# Mutating a minibinder against a DMP19 domain protein

The target is the DNA mimic protein DMP19 C-terminal domain-containing protein from Flavobacteriaceae.

Target sequence: MTEIDFALNQTQDTEIIELVGTVLWNKSSELGSFEALSPPEQTFIYIDIFESELLNGGLFDFFYNTSGAYAHQVLEAYQAIGAYDSVNIVAQAIHCFPELPIPKDIFKRRSYMANLDDTIKTQWENLEVSFLDSKEDIVALLITYIKAHKTRFEY

Starting 63-residue minibinder: MKIREVLKDGSLEEVVEFAKSNGYPNPERLIYYYFKLRRKKRGTGASPEDIELYKKAIKELKK

Structure prediction before any mutation:
């Protein structure tokens, strides 16, 4: 029985996601990059990163930290699992930048952020609330996605 | 009291009580977020102890 099979056999959805996350973070550390993961594994990891950054320091910290390099991949990840409320929220946050795509270079991205109007920061705070208050069942969508792509989660 | 503050600074018991009290549409998501924040700080995956605490918190949430 693979570790992913063990995770998918748990009765609680959030327990499944936690165990899958453990496997994938260990795998990414062993491989040394997220791009070495399969596309469905990357989908999981980018959502996991976004949610951790949002919870810890909001959208501002997500864009300000190294995680901001993955902003467009985060958007694509929510699209892939069918989390369209989350897609709408992330897309609105991304479109606050003066030019797209958002710079992958952290110093250029932070330079743009230093010039953002205070109304943008307020909008990001409102989008954070909308994300956390959403009725969208991201955990269930993730589990459905993992099951549909199970053969791509093996190591 | 804001959801992020409870998750970030609260105890697991406080998160469970917040989830039960506020009619969240997906209250188990808050328990998941509690552990996600702590896992990030450690820079590691979930420990066996975290998995067991996770199971207990979900069970308490459903009482």
């Amino acid at each position: 029985m693979t570790e992913i099979d063990f995770a998918l056999n748990q009765t609680q959805d959030t327990e499944i996601i936690e165990l899958v996350g453990t496997v994938l973070w260990n795998k990414s550390s062993e491989l040394g990059s997220f791009e070495a993961l399969s596309p469905p594994e990357q989908t999981f990891i980018y959502i996991d990163i976004f949610e951790s950054e949002l919870l810890n320091g909001g959208l501002f910290d997500f864009f300000y930290n190294t995680s901001g390099a993955y902003a467009h991949q985060v958007l694509e990840a929510y699209q892939a699992i069918g989390a369209y409320d989350s897609v709408n929220i992330v897309a609105q946050a991304i479109h606050c930048f003066p030019e797209l795509p958002i710079p992958k270079d952290i110093f250029k991205r932070r330079s743009y952020m230093a010039n953002l109007d205070d109304t943008i920061k307020t909008q990001w705070e409102n989008l954070e609330v909308s994300f956390l208050d959403s009725k969208e069942d991201i955990v269930a969508l993730l589990i459905t996605y993992i099951k549909a792509h199970k053969t791509r989660f093996e190591y | 009291m804001k959801i992020r503050e409870v998750l970030k600074d609260g105890s697991l018991e406080e998160v469970v009580e917040f989830a039960k009290s506020n009619g969240y549409p997906n209250p188990e998501r808050l328990i998941y977020y509690y552990f996600k924040l702590r896992r990030k700080k450690r820079g590691t995956g979930a420990s066996p102890e975290d998995i067991e605490l996770y199971k207990k918190a979900i069970k308490e949430l459903k009482k």

The site is largely helical and acidic. The target's Asp48, Glu51, Glu53 and Glu128 pair with basic binder residues, while its Leu55 and Leu132 offer nonpolar surface. Every structure and outcome described here is computed rather than measured. Each trial mutates the template, meaning the best design so far.

1. The mutations p.Tyr33Ile/p.Lys36Arg/p.Arg39Ala alter binder helix 3. Tyr33 lies against the target's Glu51, Leu55 and Leu132, Lys36 forms salt bridges with Asp48 and Glu51, and Arg39 also pairs with Asp48. The variant is expected to be a weaker binder. It cannot be placed reliably on the target, so lost aromatic packing and charge pairing are only possible causes.

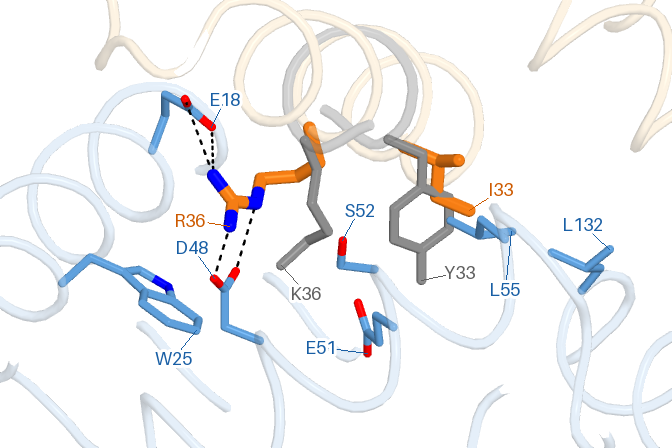
Binder mutations p.Tyr33Ile/p.Lys36Arg, with old side chains gray, new ones orange, and target residues, including Asp48, Glu51 and Leu55, blue. Here and below, any dashes link polar atoms that lie close in one sampled model; the discussion ignores those that don't recur across predictions.

2. In p.Arg4Val/p.Arg29His, two arginines are replaced. Arg4 in helix 1 touches target Leu55 and pairs with Glu128; Arg29 in helix 3 touches target Ile138. A weaker binder is expected. Its contacts are uncertain, but removing positive charge plausibly reduces attraction to this acidic site.

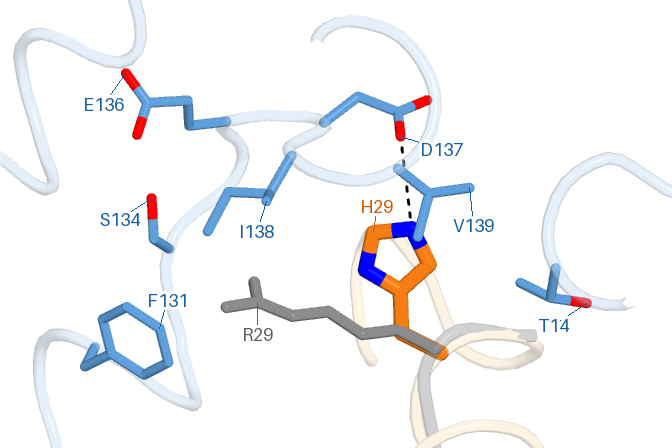
Binder mutation p.Arg29His near target Phe131, Glu136 and Ile138.

3. The pair p.Ala46Leu/p.Tyr54Met changes a loop and helix 4. Ala46 touches target Glu18 and makes a backbone hydrogen bond to Thr22; Tyr54 hydrogen-bonds to target Thr14 and touches Glu15. This design is expected to be a much stronger binder and becomes the template. Leu46 still touches Glu18, which now takes the backbone bond, and Met54 rests against Thr14. Binder Arg42 reaches target Trp25, although binder Arg39 and Lys40 lose their salt bridges. The interface may settle into a better fit, but neither mutation can be credited alone.

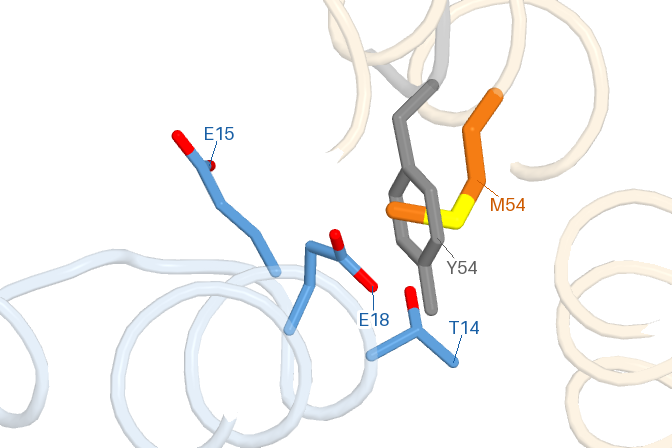
Binder mutation p.Tyr54Met near target Thr14, Glu15 and Glu18.

4. With p.Asn26Arg/p.Ile51Phe, the binder exchanges a loop asparagine that hydrogen-bonds to target Asp137 and a helix 4 isoleucine that touches target Glu15. The result is expected to be a much weaker binder. No dependable model of the complex emerges to show which mutation is responsible.

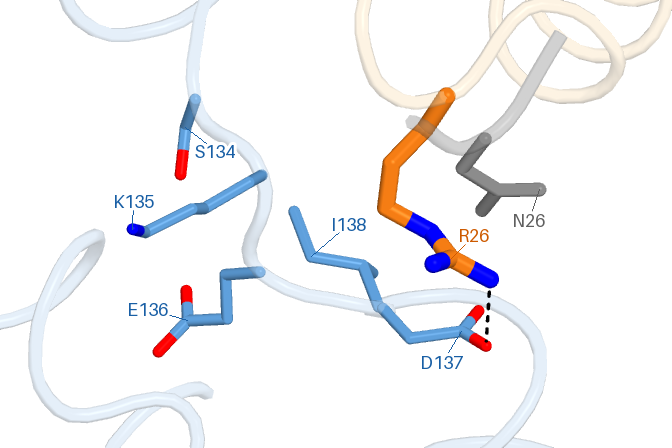
Binder mutation p.Asn26Arg near target Lys135 and Asp137.

5. The set p.Arg4Glu/p.Tyr32Ile/p.Tyr33Met spans helices 1 and 3. Arg4 pairs with target Glu128, Tyr32 meets target Thr14 and Ile17, and Tyr33 covers target Glu51, Leu55 and Leu132. A much weaker binder is expected, with no well-defined position on the target. Repulsion from Glu128 and the loss of both rings could each contribute.

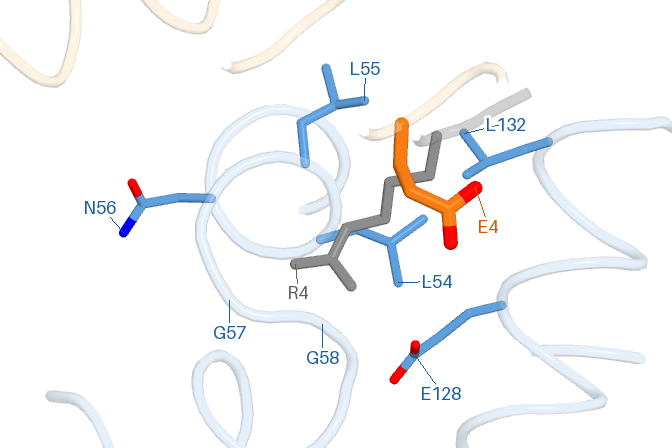
Binder mutation p.Arg4Glu near target Asn56, Glu128 and Leu132.

6. Both mutations in p.Gly23Asn/p.Asn26Arg fall in a loop, where Gly23 has no regular target partner and Asn26 hydrogen-bonds to target Asp137. The design is expected to be a weaker binder. Arg26 forms a salt bridge with Asp137, but binder Tyr33 loses target Glu51 and binder Leu46 loses its backbone bond. The new charge pair apparently fails to offset disturbances elsewhere.

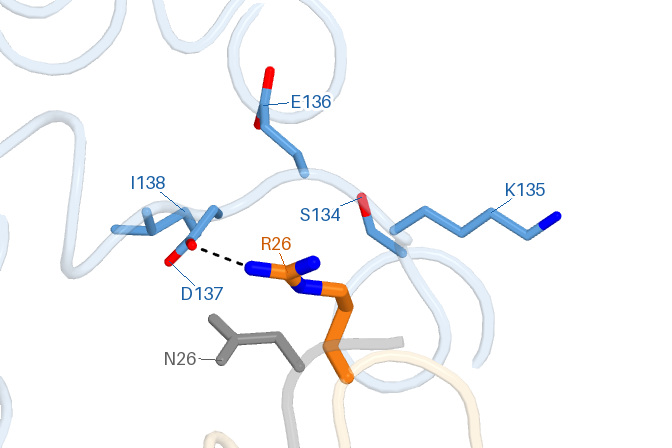
Binder mutation p.Asn26Arg beside target residues Ser134 to Ile138.

7. Next comes p.Lys40Tyr/p.Gly45Pro/p.Ile51Phe. Lys40 in helix 3 now lacks a lasting contact, loop residue Gly45 grazes target Glu18 and Thr22, and Ile51 touches target Glu15. Expected to be a stronger binder, this variant becomes the template. Tyr40 meets target Ser52 and Asn56 and hydrogen-bonds to Glu53, Pro45 rests on Thr22, and Phe51 spans target Glu15, Glu18 and Leu19. Broader packing probably helps, though the contributions cannot be separated.

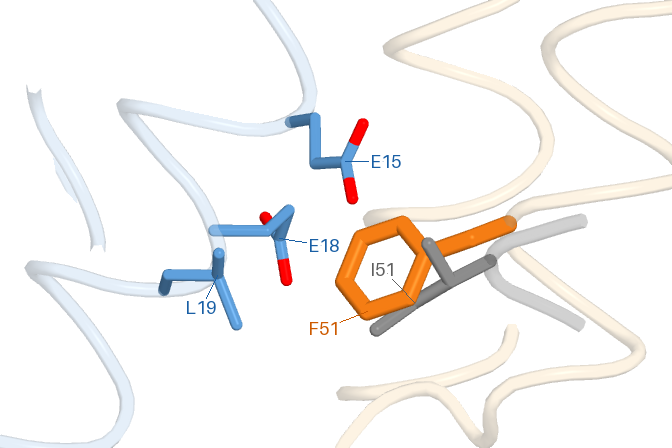
Binder mutation p.Ile51Phe near target Glu15, Glu18 and Leu19.

8. The single mutation p.Phe51Glu replaces the ring lying across target Glu15, Glu18 and Leu19. The expectation is a much weaker binder. The new glutamate holds no persistent contact, and binder Tyr32 loses Glu18. A carboxylate probably both sacrifices packing and repels the target's glutamates.

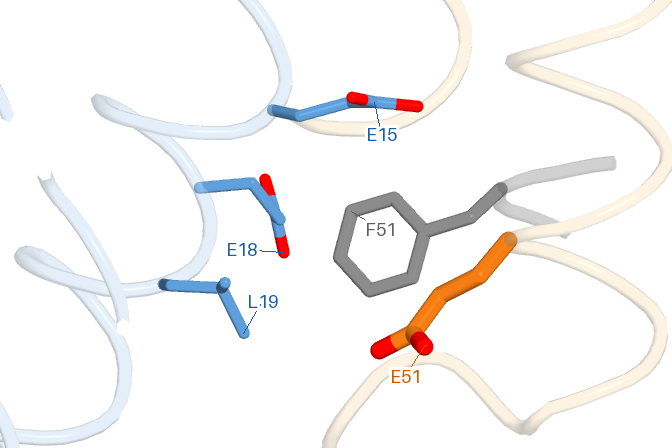
Binder mutation p.Phe51Glu near target Glu15, Glu18 and Leu19.

9. In p.Tyr24Phe/p.Arg39Leu/p.Phe51Tyr, the same ring changes along with loop residue Tyr24, which hydrogen-bonds to the backbone of target Leu132, and Arg39, now paired with target Glu18 and Asp48. This combination is expected to be a much weaker binder. Its placement is unresolved, but Phe24 and Leu39 cannot make those polar interactions, which may explain the loss. The effect of Tyr51 alone is unknown.

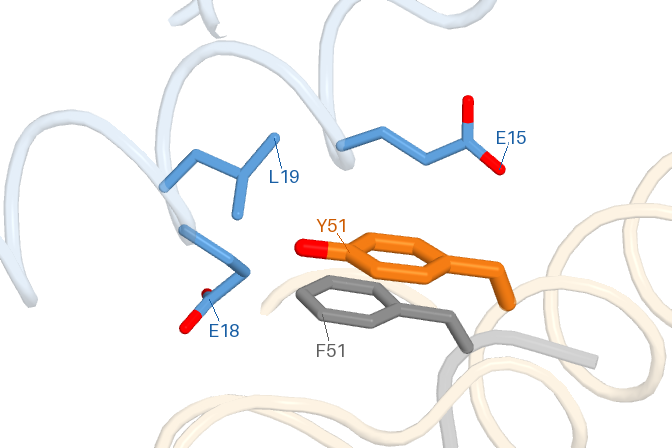
Binder mutation p.Phe51Tyr near target Glu15, Glu18 and Leu19.

10. The mutation p.Pro25Ala replaces a loop proline touching target Lys135. A stronger binder is expected, and the template takes up the change. Ala25 keeps that contact, while binder Lys2 gains a salt bridge to target Glu125 and binder Arg4 engages target Asn56 and Gly57. Some helix 3 contacts lapse, but a freer loop may let helix 1 sit better.

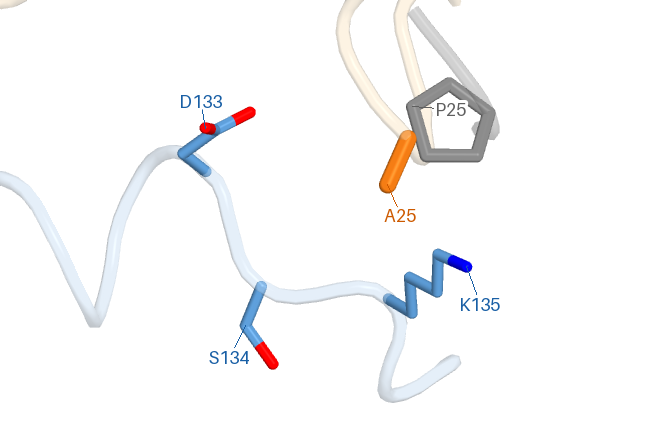
Binder mutation p.Pro25Ala near target Asp133, Ser134 and Lys135.

11. Another loop mutation, p.Gly43Glu, affects a glycine with no consistent target contact. The variant is expected to be a much weaker binder. Glu43 finds no partner either, and distant contacts shift, with binder Lys2 losing target Glu125. Local contacts do not explain the result; the loop may need glycine's flexibility, or the added negative charge may be unfavorable.

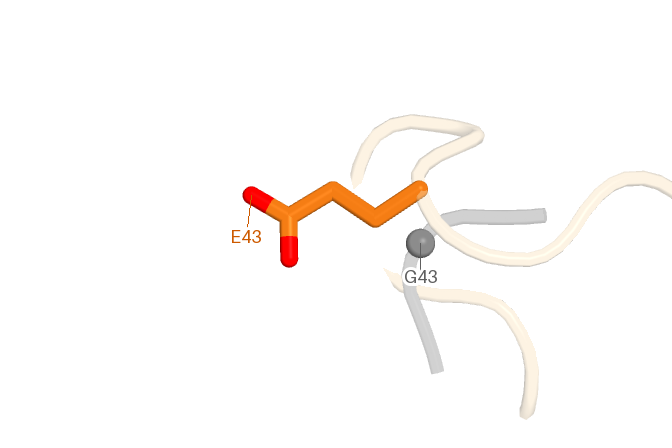
Binder mutation p.Gly43Glu, with no target residue close enough to be drawn.

12. Near the start of helix 1, p.Ile3Pro changes a residue touching target Leu132. This design is expected to be a stronger binder and becomes the template. Pro3 meets both Val129 and Leu132 of the target, while binder Leu7 reaches Leu132 and binder Arg29 reaches target Phe131. Proline often suits a helix's first turn and may seat this one against the nonpolar patch.

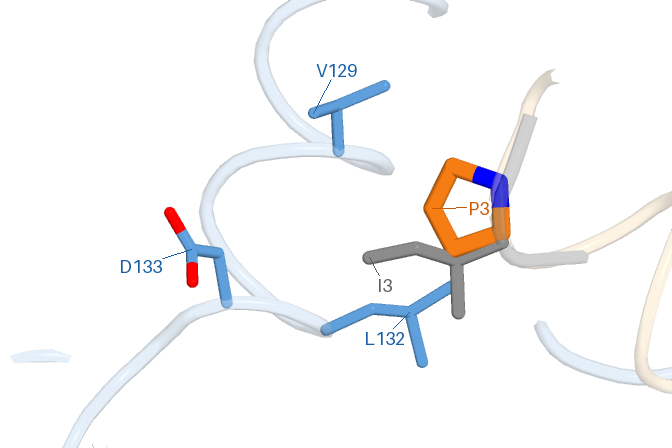
Binder mutation p.Ile3Pro near target Val129, Leu132 and Asp133.

13. Three arginines change in p.Arg4Tyr/p.Arg29Glu/p.Arg39Gln. Arg4 pairs with target Glu128, Arg29 hydrogen-bonds to the target backbone at Phe131 and Glu136, and Arg39 bridges target Glu18 and Asp48. A much weaker binder is expected, and no trustworthy arrangement is found. Losing so much positive charge opposite an acidic surface is the likely cause.

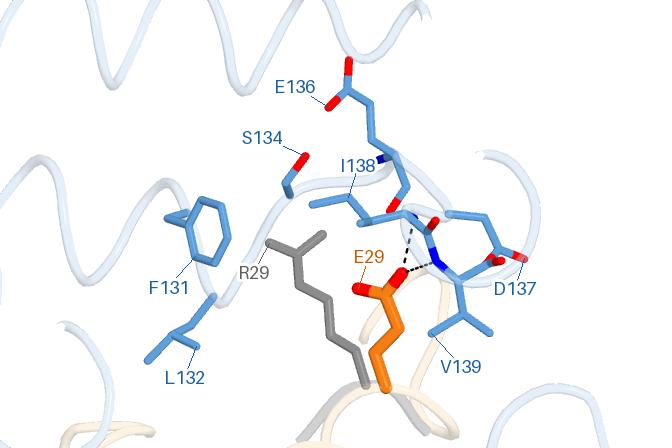
Binder mutation p.Arg29Glu near target Phe131, Glu136 and Asp137.

14. The pair p.Arg4His/p.Lys55Arg alters Arg4, which lies along target Leu55, Gly57 and Gly58 while pairing with Glu128, and Lys55 in helix 4, which touches target Gln12. The result is expected to be a much weaker binder. Arg55 gains a salt bridge to target Glu15, but His4 merely brushes target Leu132. Histidine probably lacks the necessary reach and charge, although its effect is not isolated.

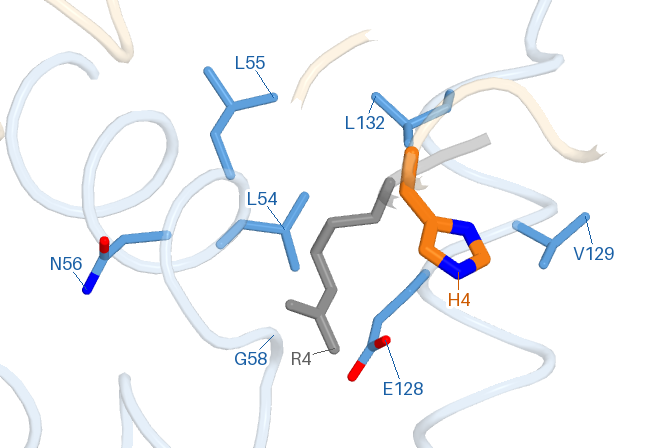
Binder mutation p.Arg4His near target Leu55, Glu128 and Leu132.

15. In helix 3, p.Leu37Glu replaces a leucine resting against target Leu55 and Asn56. It is expected to give a weaker binder. Glu37 retains only the Leu55 contact, and holding a charge against that nonpolar side chain is probably costly.

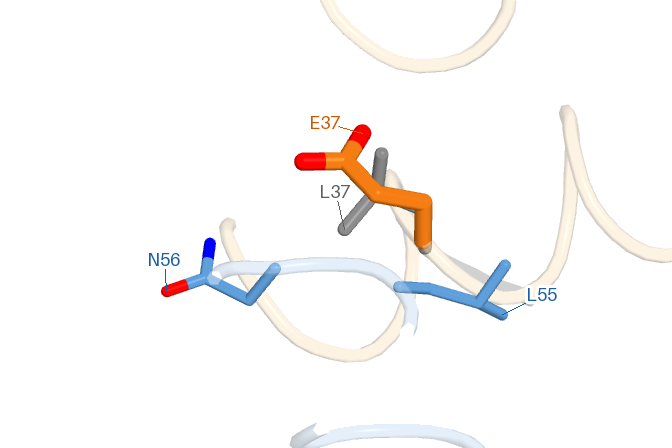
Binder mutation p.Leu37Glu near target Leu55 and Asn56.

16. The mutation p.Tyr40Phe removes the hydroxyl that hydrogen-bonds to target Glu53 from a ring touching target Ser52 and Asn56. The variant is expected to be a comparable binder, and the template keeps Tyr40. Phe40 preserves both ring contacts, suggesting that the hydrogen bond adds little.

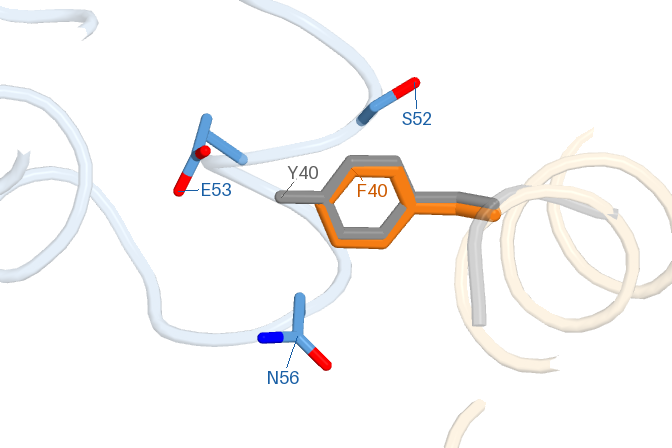
Binder mutation p.Tyr40Phe near target Ser52, Glu53 and Asn56.

The best design is the template from trial 12, carrying p.Ile3Pro/p.Pro25Ala/p.Lys40Tyr/p.Gly45Pro/p.Ala46Leu/p.Ile51Phe/p.Tyr54Met. Its interface is confidently modelled, and it is expected to be a much stronger binder than the starting design.

Final sequence: MKPREVLKDGSLEEVVEFAKSNGYANPERLIYYYFKLRRYKRGTPLSPEDFELMKKAIKELKK

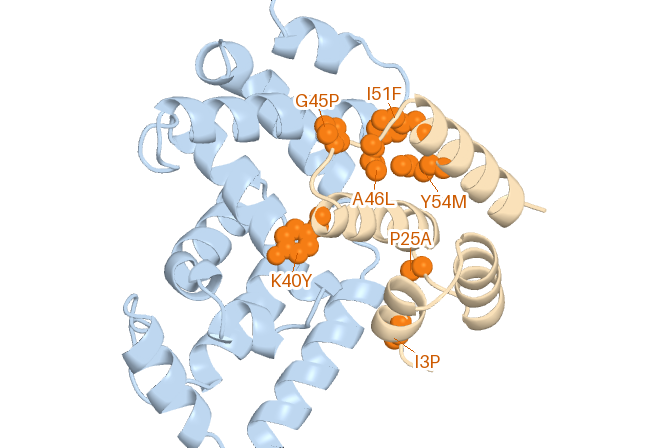
The final complex, with the target pale blue, the binder pale orange and side chains that differ from the start as orange spheres.

For this target, the predictions favor nonpolar packing surrounded by positive charge. Binder Pro3, Leu7, Tyr33 and Leu37 together cover the target's Leu55, Val129, Phe131 and Leu132. Long basic side chains at binder positions 2, 4, 36 and 39 pair with target carboxylates, and binder Arg29 bonds to the target backbone, though none of these is tested alone. A second patch sets binder Tyr32, Leu46, Phe51 and Met54 against target Thr14, Glu15 and Glu18. Tyrosine or phenylalanine serves at binder position 40, and alanine is preferred to proline at 25. The predictions disfavor stripping away the interface arginines or introducing glutamate, whether at packing positions 37 and 51 or in place of the binder's loop residue Gly43.